The target was a DUF2092 domain-containing protein from Hyphomicrobiales.

Target sequence: MLGLLFGAIGLLVAGAPTPAAAQPPAGARADIVDPAAVAAFERMSSYVAGLKTFEIKATYSFDILARNHQTITIDGAGRYLAKRPDRLFADVENDLFGRQYIYDGKTLTVVSKGEKYFAQVAVPATIRETLAEAAAKFAIEIPMADLFDLGTPHSPIHRLQSAFSAGRSEVDGVEADHWAFRTADRDWQVWIRTGDRPVPLKFTLVDRAQPTHPRYSVTLSWIERADIPDSDFTFVPSAEQRRIEIMRIGAAEKGK

Starting nanobody sequence: EVQLVESGGGLVQPGGSLTLSCAASGSIELLIIDAWYRQAPGKKRELVAGITTSGRTRYMDSVKGRFTISRDNAKNSVYLQMNSLRAEDTAVYYCAAGRGGSSLEDMDYWGQGTLVTVSS

Here is the predicted structure of the unmutated complex.
């Protein structure tokens, strides 16, 4: 149904659409969709979809609105392991919370690192189906979930309203091409590594559906792995960790 | 230290209305989610309604159209307007506040609860 409206970590997963579409400012040039930007995104998507195993180390930041309406940026770091089709590990930490997500092909475990809790739910047999069900059924938003839509019919490439080059760039000393995109109420940018291994090195998103246009940014370091043992996707609780039950969160009203 | 204090519970007839209030004090600036939960006897605690600092709201399906969550930033207070009350709405209502990324057990602070009884 509707995405998680109250969790900052879910900024990468599309939420429920708002009822009102933004109009361009007066005097703005009309949107364009440059075929070169589409081709670059598709080339990246095909490459990432073909990776059987990978490790990512990430640093990220996102905006929240404090009660006095001041925008506060929260920084964090993450580590991600994937083995297609049915193994996923994510470990994220920031100043607000720390969380692990562990998927072993049948069970998704969510660990709250600071409060020593974990929850487990039965889930489908693939990463992509599990990410979709976790979001829809339990409001569990796993960071970087959009990577698993690349090369599928769910890819944002099918909903582009704008796409163009922002030029050549560099991310942590690695040469990249910088592309700008727009879908619905989201403006997003991807820095794609040049050469024959076109992975995203940086991604930013501005959510125009929210009045403050909050920003999310992540920088990615890709680590090639020949294999990742299944033990890296297995959760064994410590003596201090308590099992809790994740309750379904009621759906927000549908946008109009 | 953060404190959340509920008020406004009581006994009401079916079809009646109540307003619950939750006053927050202390170091609350980064508590970006406010919510109302309820727990009926013998039942699990469930989310009723939530509101963010940006004004986005969420409601459980059974209360949509009957309950309204709102915030008064000048008073550091969150309200739950409950209309068209039913016997099934009888529960202890709790306010909660959190910094985001929360499940039910991850809300950082909880109030003591206020009893709402809907009885003929």
């Amino acid at each position: 149904m509707l995405g998680l409206l109250f969790g900052a970590i879910g900024l990468l997963v599309a939420g429920a659409p708002t009822p009102a579409a933004a109009q361009p400012p007066a005097g703005a040039r009309a949107d364009i969709v440059d075929p070169a930007a589409v081709a670059a995104f598709e080339r990246m998507s095909s490459y990432v979809a073909g990776l059987k195993t990978f490790e990512i180390k990430a640093t990220y930041s996102f905006d929240i609105l404090a009660r006095n309406h001041q925008t506060i940026t929260i920084d964090g770091a993450g580590r991600y392991l994937a083995k297609r089709p049915d193994r996923l590990f994510a470990d994220v930490e920031n100043d607000l919370f720390g969380r692990q997500y562990i998927y072993d092909g049948k069970t998704l475990t969510v660990v709250s690192k600071g409060e020593k809790y974990f929850a487990q739910v039965a889930v489908p047999a693939t990463i992509r189906e599990t990410l979709a069900e976790a979001a829809a059924k339990f409001a569990i938003e796993i960071p970087m979930a959009d990577l698993f839509d690349l090369g599928t019919p769910h890819s944002p490439i099918h909903r582009l309203q704008s796409a163009f080059s922002a030029g050549r760039s560099e991310v942590d000393g690695v040469e990249a091409d910088h592309w700008a995109f727009r879908t619905a109420d989201r403006d997003w940018q991807v820095w794609i590594r040049t050469g024959d291994r076109p992975v995203p090195l940086k991604f930013t998103l501005v959510d125009r559906a929210q009045p403050t246009h909050p920003r999310y940014s992540v920088t990615l370091s890709w680590i090639e792995r020949a294999d990742i043992p299944d033990s890296d996707f297995t959760f064994v609780p410590s003596a201090e960790q308590r099992r809790i039950e994740i309750m379904r969160i009621g759906a927000a009203e549908k946008g109009k | 230290e953060v404190q959340l204090v509920e008020s406004g519970g009581g006994l009401v007839q079916p079809g009646g209305s109540l307003t619950l209030s939750c006053a927050a004090s202390g170091s609350i600036e980064l508590l970006i989610i406010d919510a109302w939960y309820r727990q009926a006897p013998g039942k699990k605690r469930e989310l009723v309604a939530g509101i963010t600092t940006s004004g986005r709201t969420r409601y459980m399906d059974s209360v949509k159209g009957r309950f309204t969550i709102s915030r008064d930033n000048a008073k550091n207070s969150v309200y739950l307007q409950m209309n068209s009350l039913r016997a099934e709405d009888t529960a202890v209502y709790y306010c909660a506040a959190g910094r985001g990324g929360s499940s039910l057990e991850d809300m950082d602070y909880w109030g003591q609860g206020t009893l709402v009884t809907v009885s003929s």

All structures and binding outcomes described here were computed rather than measured.

The first step combined D34E in CDR1 with G50M in CDR2 (numbering runs sequentially along each chain). For this variant, predicted affinity declined. Binder Asp34 had formed a salt bridge with target Arg67, while Gly50 had no consistent partner. The variant could not be placed reliably, so neither the longer acid nor the bulky methionine could be singled out.

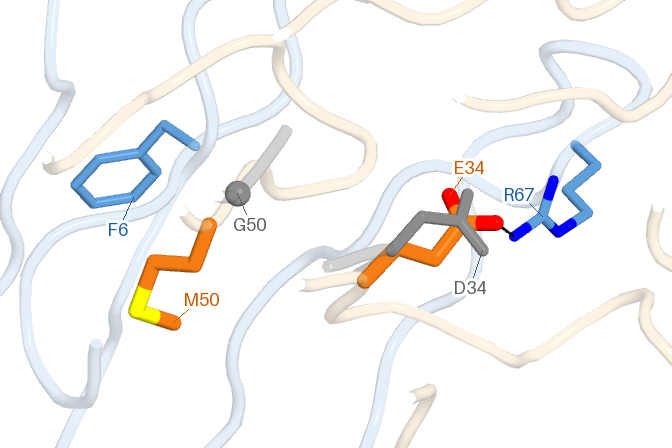
D34E and G50M near target Phe6 and Arg67, with old side chains gray, new ones orange and target residues blue. These views use one predicted model apiece and draw its polar contacts as dashes; only those that persist from model to model count as bonds in the text.

After G101R in CDR3, modelled affinity was about the same, and the starting design remained the incumbent. Gly101 had only grazed target Ala8, Phe97 and Arg99. The variant's pose was too uncertain to show what arginine did there.

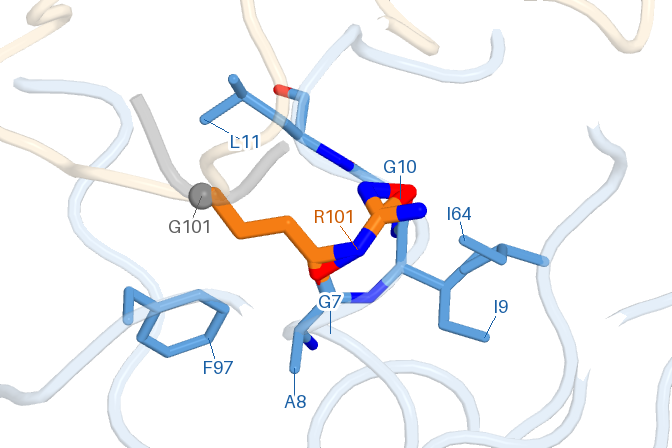
G101R near target Ala8, Ile64 and Phe97.

Introducing R56N in CDR2 and E105F in CDR3 increased predicted affinity, and both mutations were kept. Glu105 had hardly reached target Ile244, whereas Phe105, in a shifted pose, nestled against Val110, Ala119, Ile244 and Ile246. Such a nonpolar patch should suit an aromatic ring better than a carboxylate. Binder position 56 went from resting on target Gln210 to skimming it and Val13. This step alone could not divide the credit.

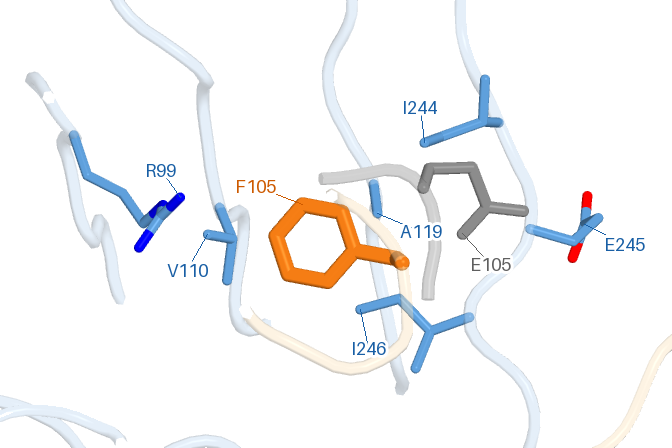
E105F, with the old binder overlaid on the new pose, near target Val110, Ala119, Ile244 and Ile246.

The I28Q and S102Q variant, set against the incumbent, was predicted to bind about equally and was dropped. Binder position 28 kept its backbone hydrogen bond to target Arg67 but stopped packing there, while Gln102 reached target Glu141. As the pose moved, binder Glu29 gained a hydrogen bond to the target's Asn68 backbone, and binder Lys44 lost its salt bridge to Glu245. Gains and losses may have cancelled.

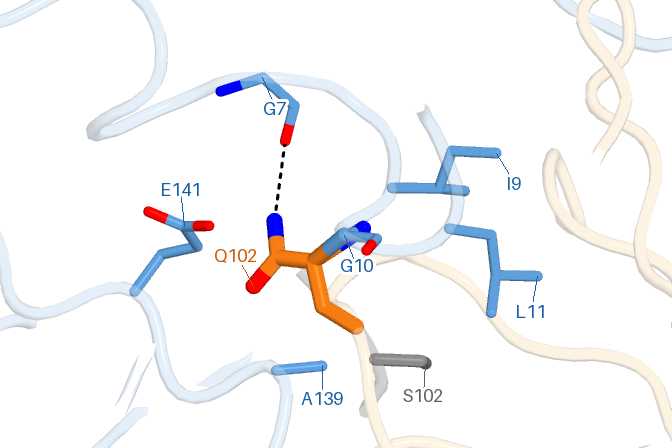
S102Q, with the old binder overlaid on the new pose, near target Ala139 and Glu141.

Predicted affinity for the L30F variant went down sharply. In CDR1, Leu30 had lightly touched target Ile64, Ala66 and Ile72. A rigid ring may have been too large for that space, although no dependable pose emerged to confirm it.

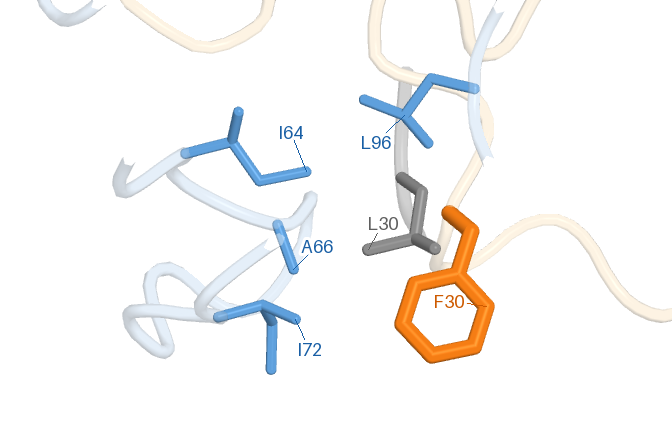
L30F near target Ile64, Ala66, Ile72 and Leu96.

For the S54Y variant, computed affinity improved, making it the incumbent. In CDR2, Ser54 had hydrogen-bonded to target Gln210; Tyr54 instead lay against Leu65, Gln210 and Pro214. Leucine and proline offer good surfaces for an aromatic ring, and covering them probably outweighed the lost bond.

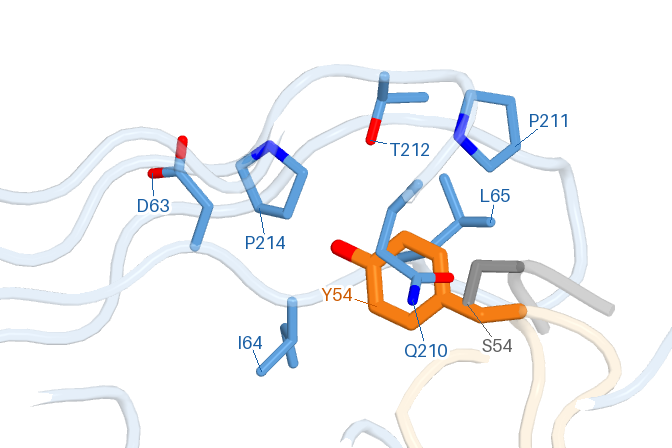
S54Y near target Leu65, Gln210 and Pro214.

After the reversion N56R, expected affinity was lower, so asparagine stayed. Asn56 had leaned on target Leu12. Arginine formed a salt bridge with target Asp207 and packed against Gln210, but also approached Arg186. Repulsion between the positive charges may have cost more than the bridge returned.

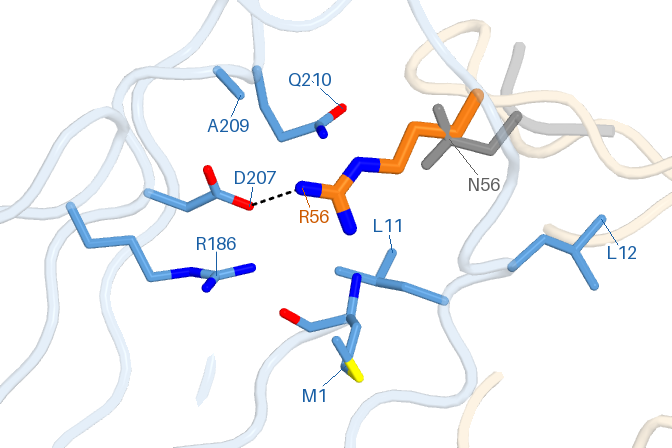
N56R near target Leu12, Arg186, Asp207 and Gln210.

Introducing E29L in CDR1 and S103L in CDR3 increased modelled affinity, and both were carried forward. Leu29 preserved the backbone-to-backbone hydrogen bond with target Arg67 and replaced a hydrogen bond to Asn68 with packing. Leu103 settled against target Arg99, which serine had scarcely reached. Even polar residues offer nonpolar surface, such as arginine's hydrocarbon stem, which may explain the gain.

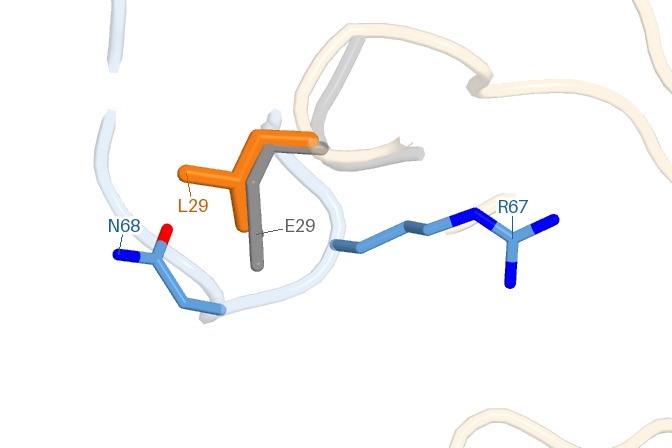
E29L beside target Arg67 and Asn68.

Compared with this incumbent, the L29D variant was predicted to bind about the same, and Leu29 stayed. Packing against target Asn68 disappeared, but the backbone bond to Arg67 survived. Elsewhere, binder Arg99 and Leu104 picked up target Leu96 and Ala139, respectively. This tolerance suggested that position 29 worked mainly through its backbone, and hinted that S103L had mattered more in the preceding step.

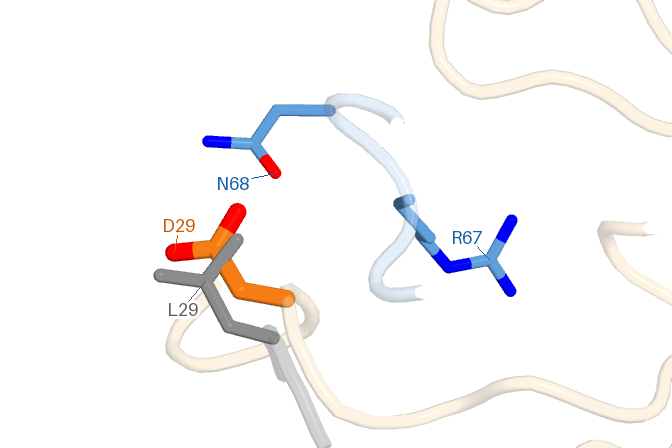
L29D beside target Arg67 and Asn68.

Predicted affinity for the I28L and L104W variant stayed roughly level, and neither mutation was adopted. Leu28 retained only the backbone bond to target Arg67. Trp104 traded leucine's contact with target Ile249 for Ile246, Met247 and a hydrogen bond to the Phe138 backbone. The altered pose added packing elsewhere but separated binder Tyr37 from Met247 and binder Phe105 from Ile246, so contact appeared to be redistributed without net benefit.

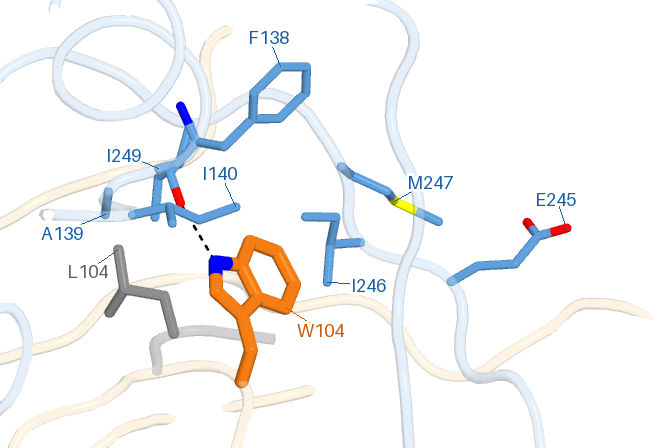
L104W near target Phe138, Ile246, Met247 and Ile249.

For the Y54A and L103V variant, computed affinity declined. Tyr54 had covered target Leu65, Gln210, Pro211 and Pro214, whereas alanine merely brushed Leu65 and Gln210. With the binder repositioned, Val103 met target Leu2 instead of Arg99. Either shortened side chain could have caused the loss, which new packing elsewhere did not offset.

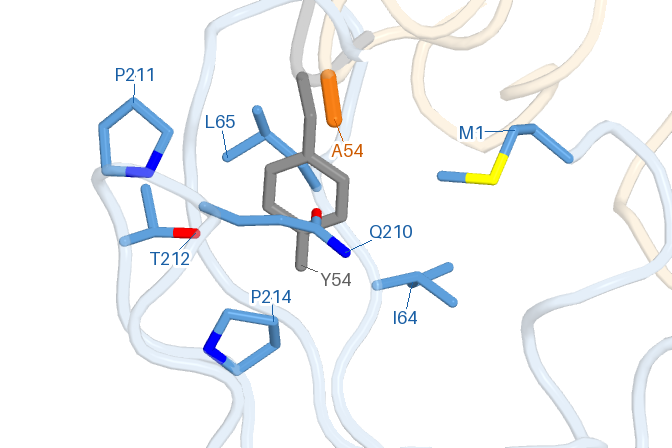
Y54A near target Leu65, Gln210, Pro211 and Pro214.

After Y54D and F105E, predicted affinity was lower. Asp54 barely reached target Leu65 and Gln210. Glu105 only grazed target Ile244 and Glu245, where phenylalanine had engaged Ala119, Ile244, Ile246 and Met247. The pose moved, and binder Tyr37 also lost Met247. Carboxylates are costly to remove from water and probably suited these largely nonpolar patches poorly, though their separate effects were unresolved.

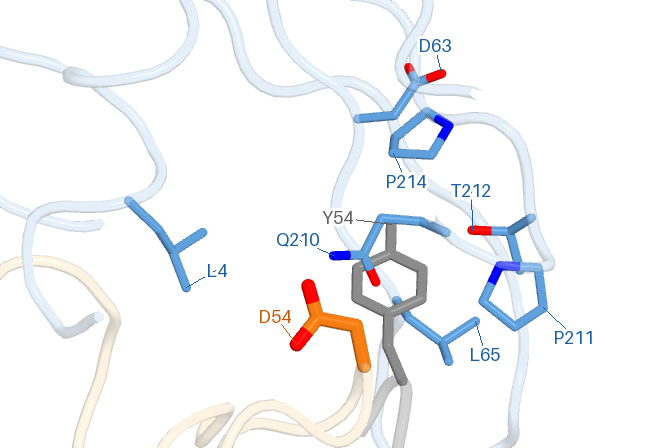
Y54D near target Leu65, Gln210, Pro211 and Pro214.

Introducing L30V and G101V decreased modelled affinity. In a changed pose, Val30 sat more firmly than leucine against target Ile64 and Leu96, and Val101 met Phe97. However, Gly101's backbone hydrogen bond to target Arg99 was gone. Branched valine restricts the backbone, so CDR3 may have lost a shape that glycine allowed, although L30V could also have contributed.

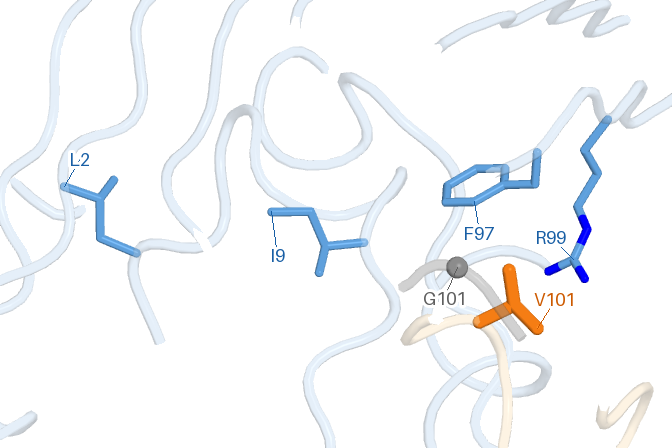
G101V near target Phe97 and Arg99.

Against the incumbent, the Y59L and G101R variant was predicted to bind more weakly. Neither residue at binder position 59 made lasting target contact. Arg101 reached target Phe62 and hydrogen-bonded to the Asp63 backbone, but the bond to target Arg99 vanished, and the shifted pose took binder Tyr37 off Met247. G101R alone had been neutral before that glycine bond existed, so the cost may have come from breaking it, or indirectly from Y59L.

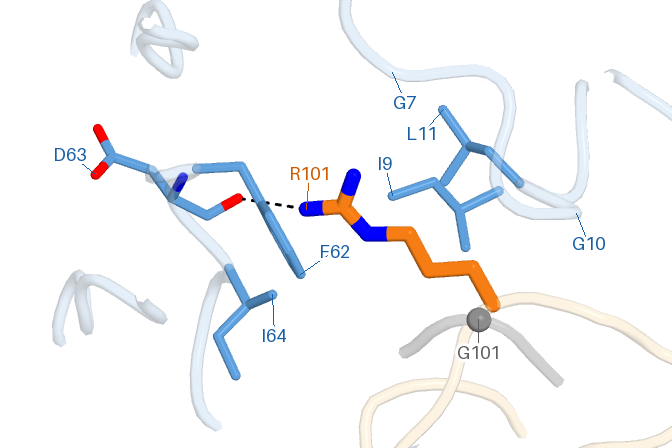
G101R near target Phe62 and Asp63.

Predicted affinity for the binder's R99F variant stayed about the same, leaving the incumbent in place. This CDR3 arginine had hydrogen-bonded to the backbone of target Leu96, and phenylalanine packed against that residue instead. Even with additions elsewhere, including a hydrogen bond from binder Tyr54 to target Thr212, the exchange seemed an even one.

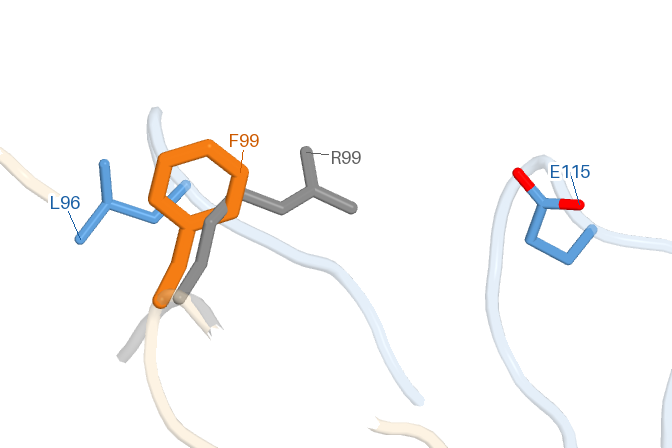
R99F near target Leu96 and Glu115.

For the L29V and F105S variant, expected affinity declined. Val29 reproduced leucine's contacts with target Arg67 and Asn68, while Ser105 kept only Ile246 from the target patch that phenylalanine had covered. Losing the ring was the likelier cause, although F105S was not tested alone.

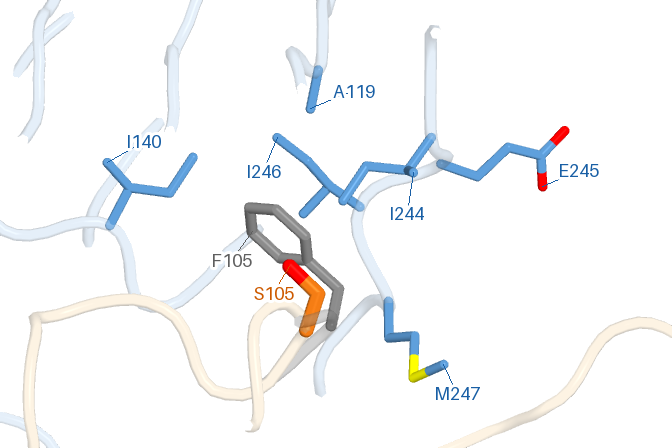
F105S near target Ala119, Ile244, Ile246 and Met247.

After D34W and G100L, predicted affinity was far lower. Trp34 could not replace the salt bridge to target Arg67, and in the rearranged complex binder Ile28 and Leu31 lost their backbone bonds to it too. Leu100 packed against target Phe62, Ile64 and Leu96, where glycine had made little contact. The disruption around Arg67 plausibly dominated, but either bulky mutation could have displaced the binder.

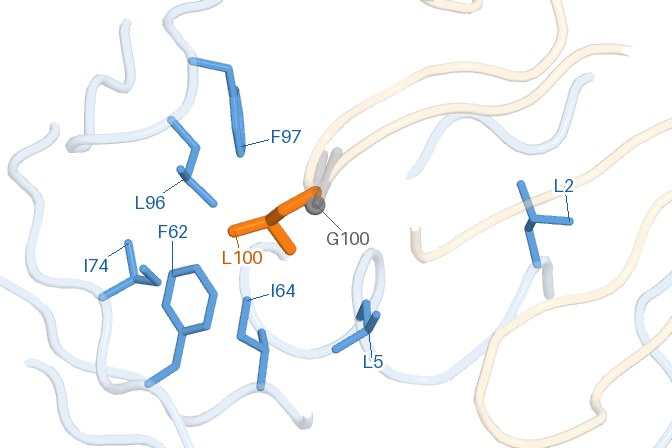
G100L near target Phe62, Ile64 and Leu96.

The best design overall carried E29L, S54Y, R56N, S103L and E105F. It was predicted to bind far better than the starting nanobody, with a confidently modelled interface.

Final sequence: EVQLVESGGGLVQPGGSLTLSCAASGSILLLIIDAWYRQAPGKKRELVAGITTYGNTRYMDSVKGRFTISRDNAKNSVYLQMNSLRAEDTAVYYCAAGRGGSLLFDMDYWGQGTLVTVSS

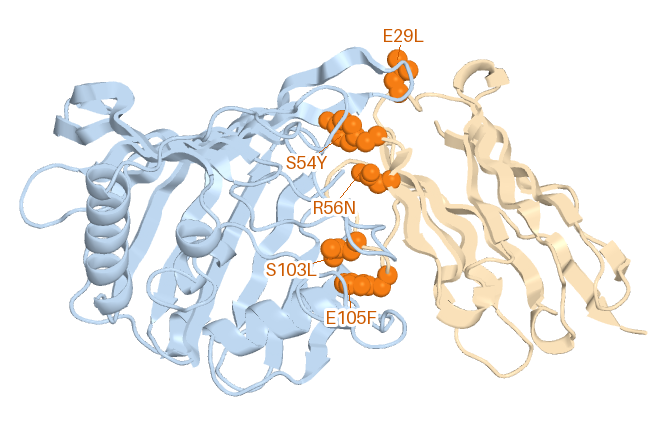
The final complex, with the target pale blue, the binder pale orange and side chains that differ from the start as orange spheres.

The predictions favored a binder whose CDR1 surrounded target Arg67, using backbone hydrogen bonds from positions 28, 29 and 31 and a salt bridge from Asp34. They also favored aromatic rings at two sites: Tyr54 against target Leu65, Gln210, Pro211 and Pro214, and Phe105 against target Ala119, Ile244, Ile246 and Met247. Neutral asparagine was preferred to arginine at binder position 56, while Leu103 and flexible Gly101 appeared well matched to target Arg99.

Binder positions 28, 29, 99, 102 and 104 tolerated substitutions. The changes to avoid were phenylalanine at 30 and arginine at 56 and, on the less direct evidence of paired mutations, small or acidic residues at 54 and 105, replacement of Asp34, and larger residues at 101 once its backbone bond had formed.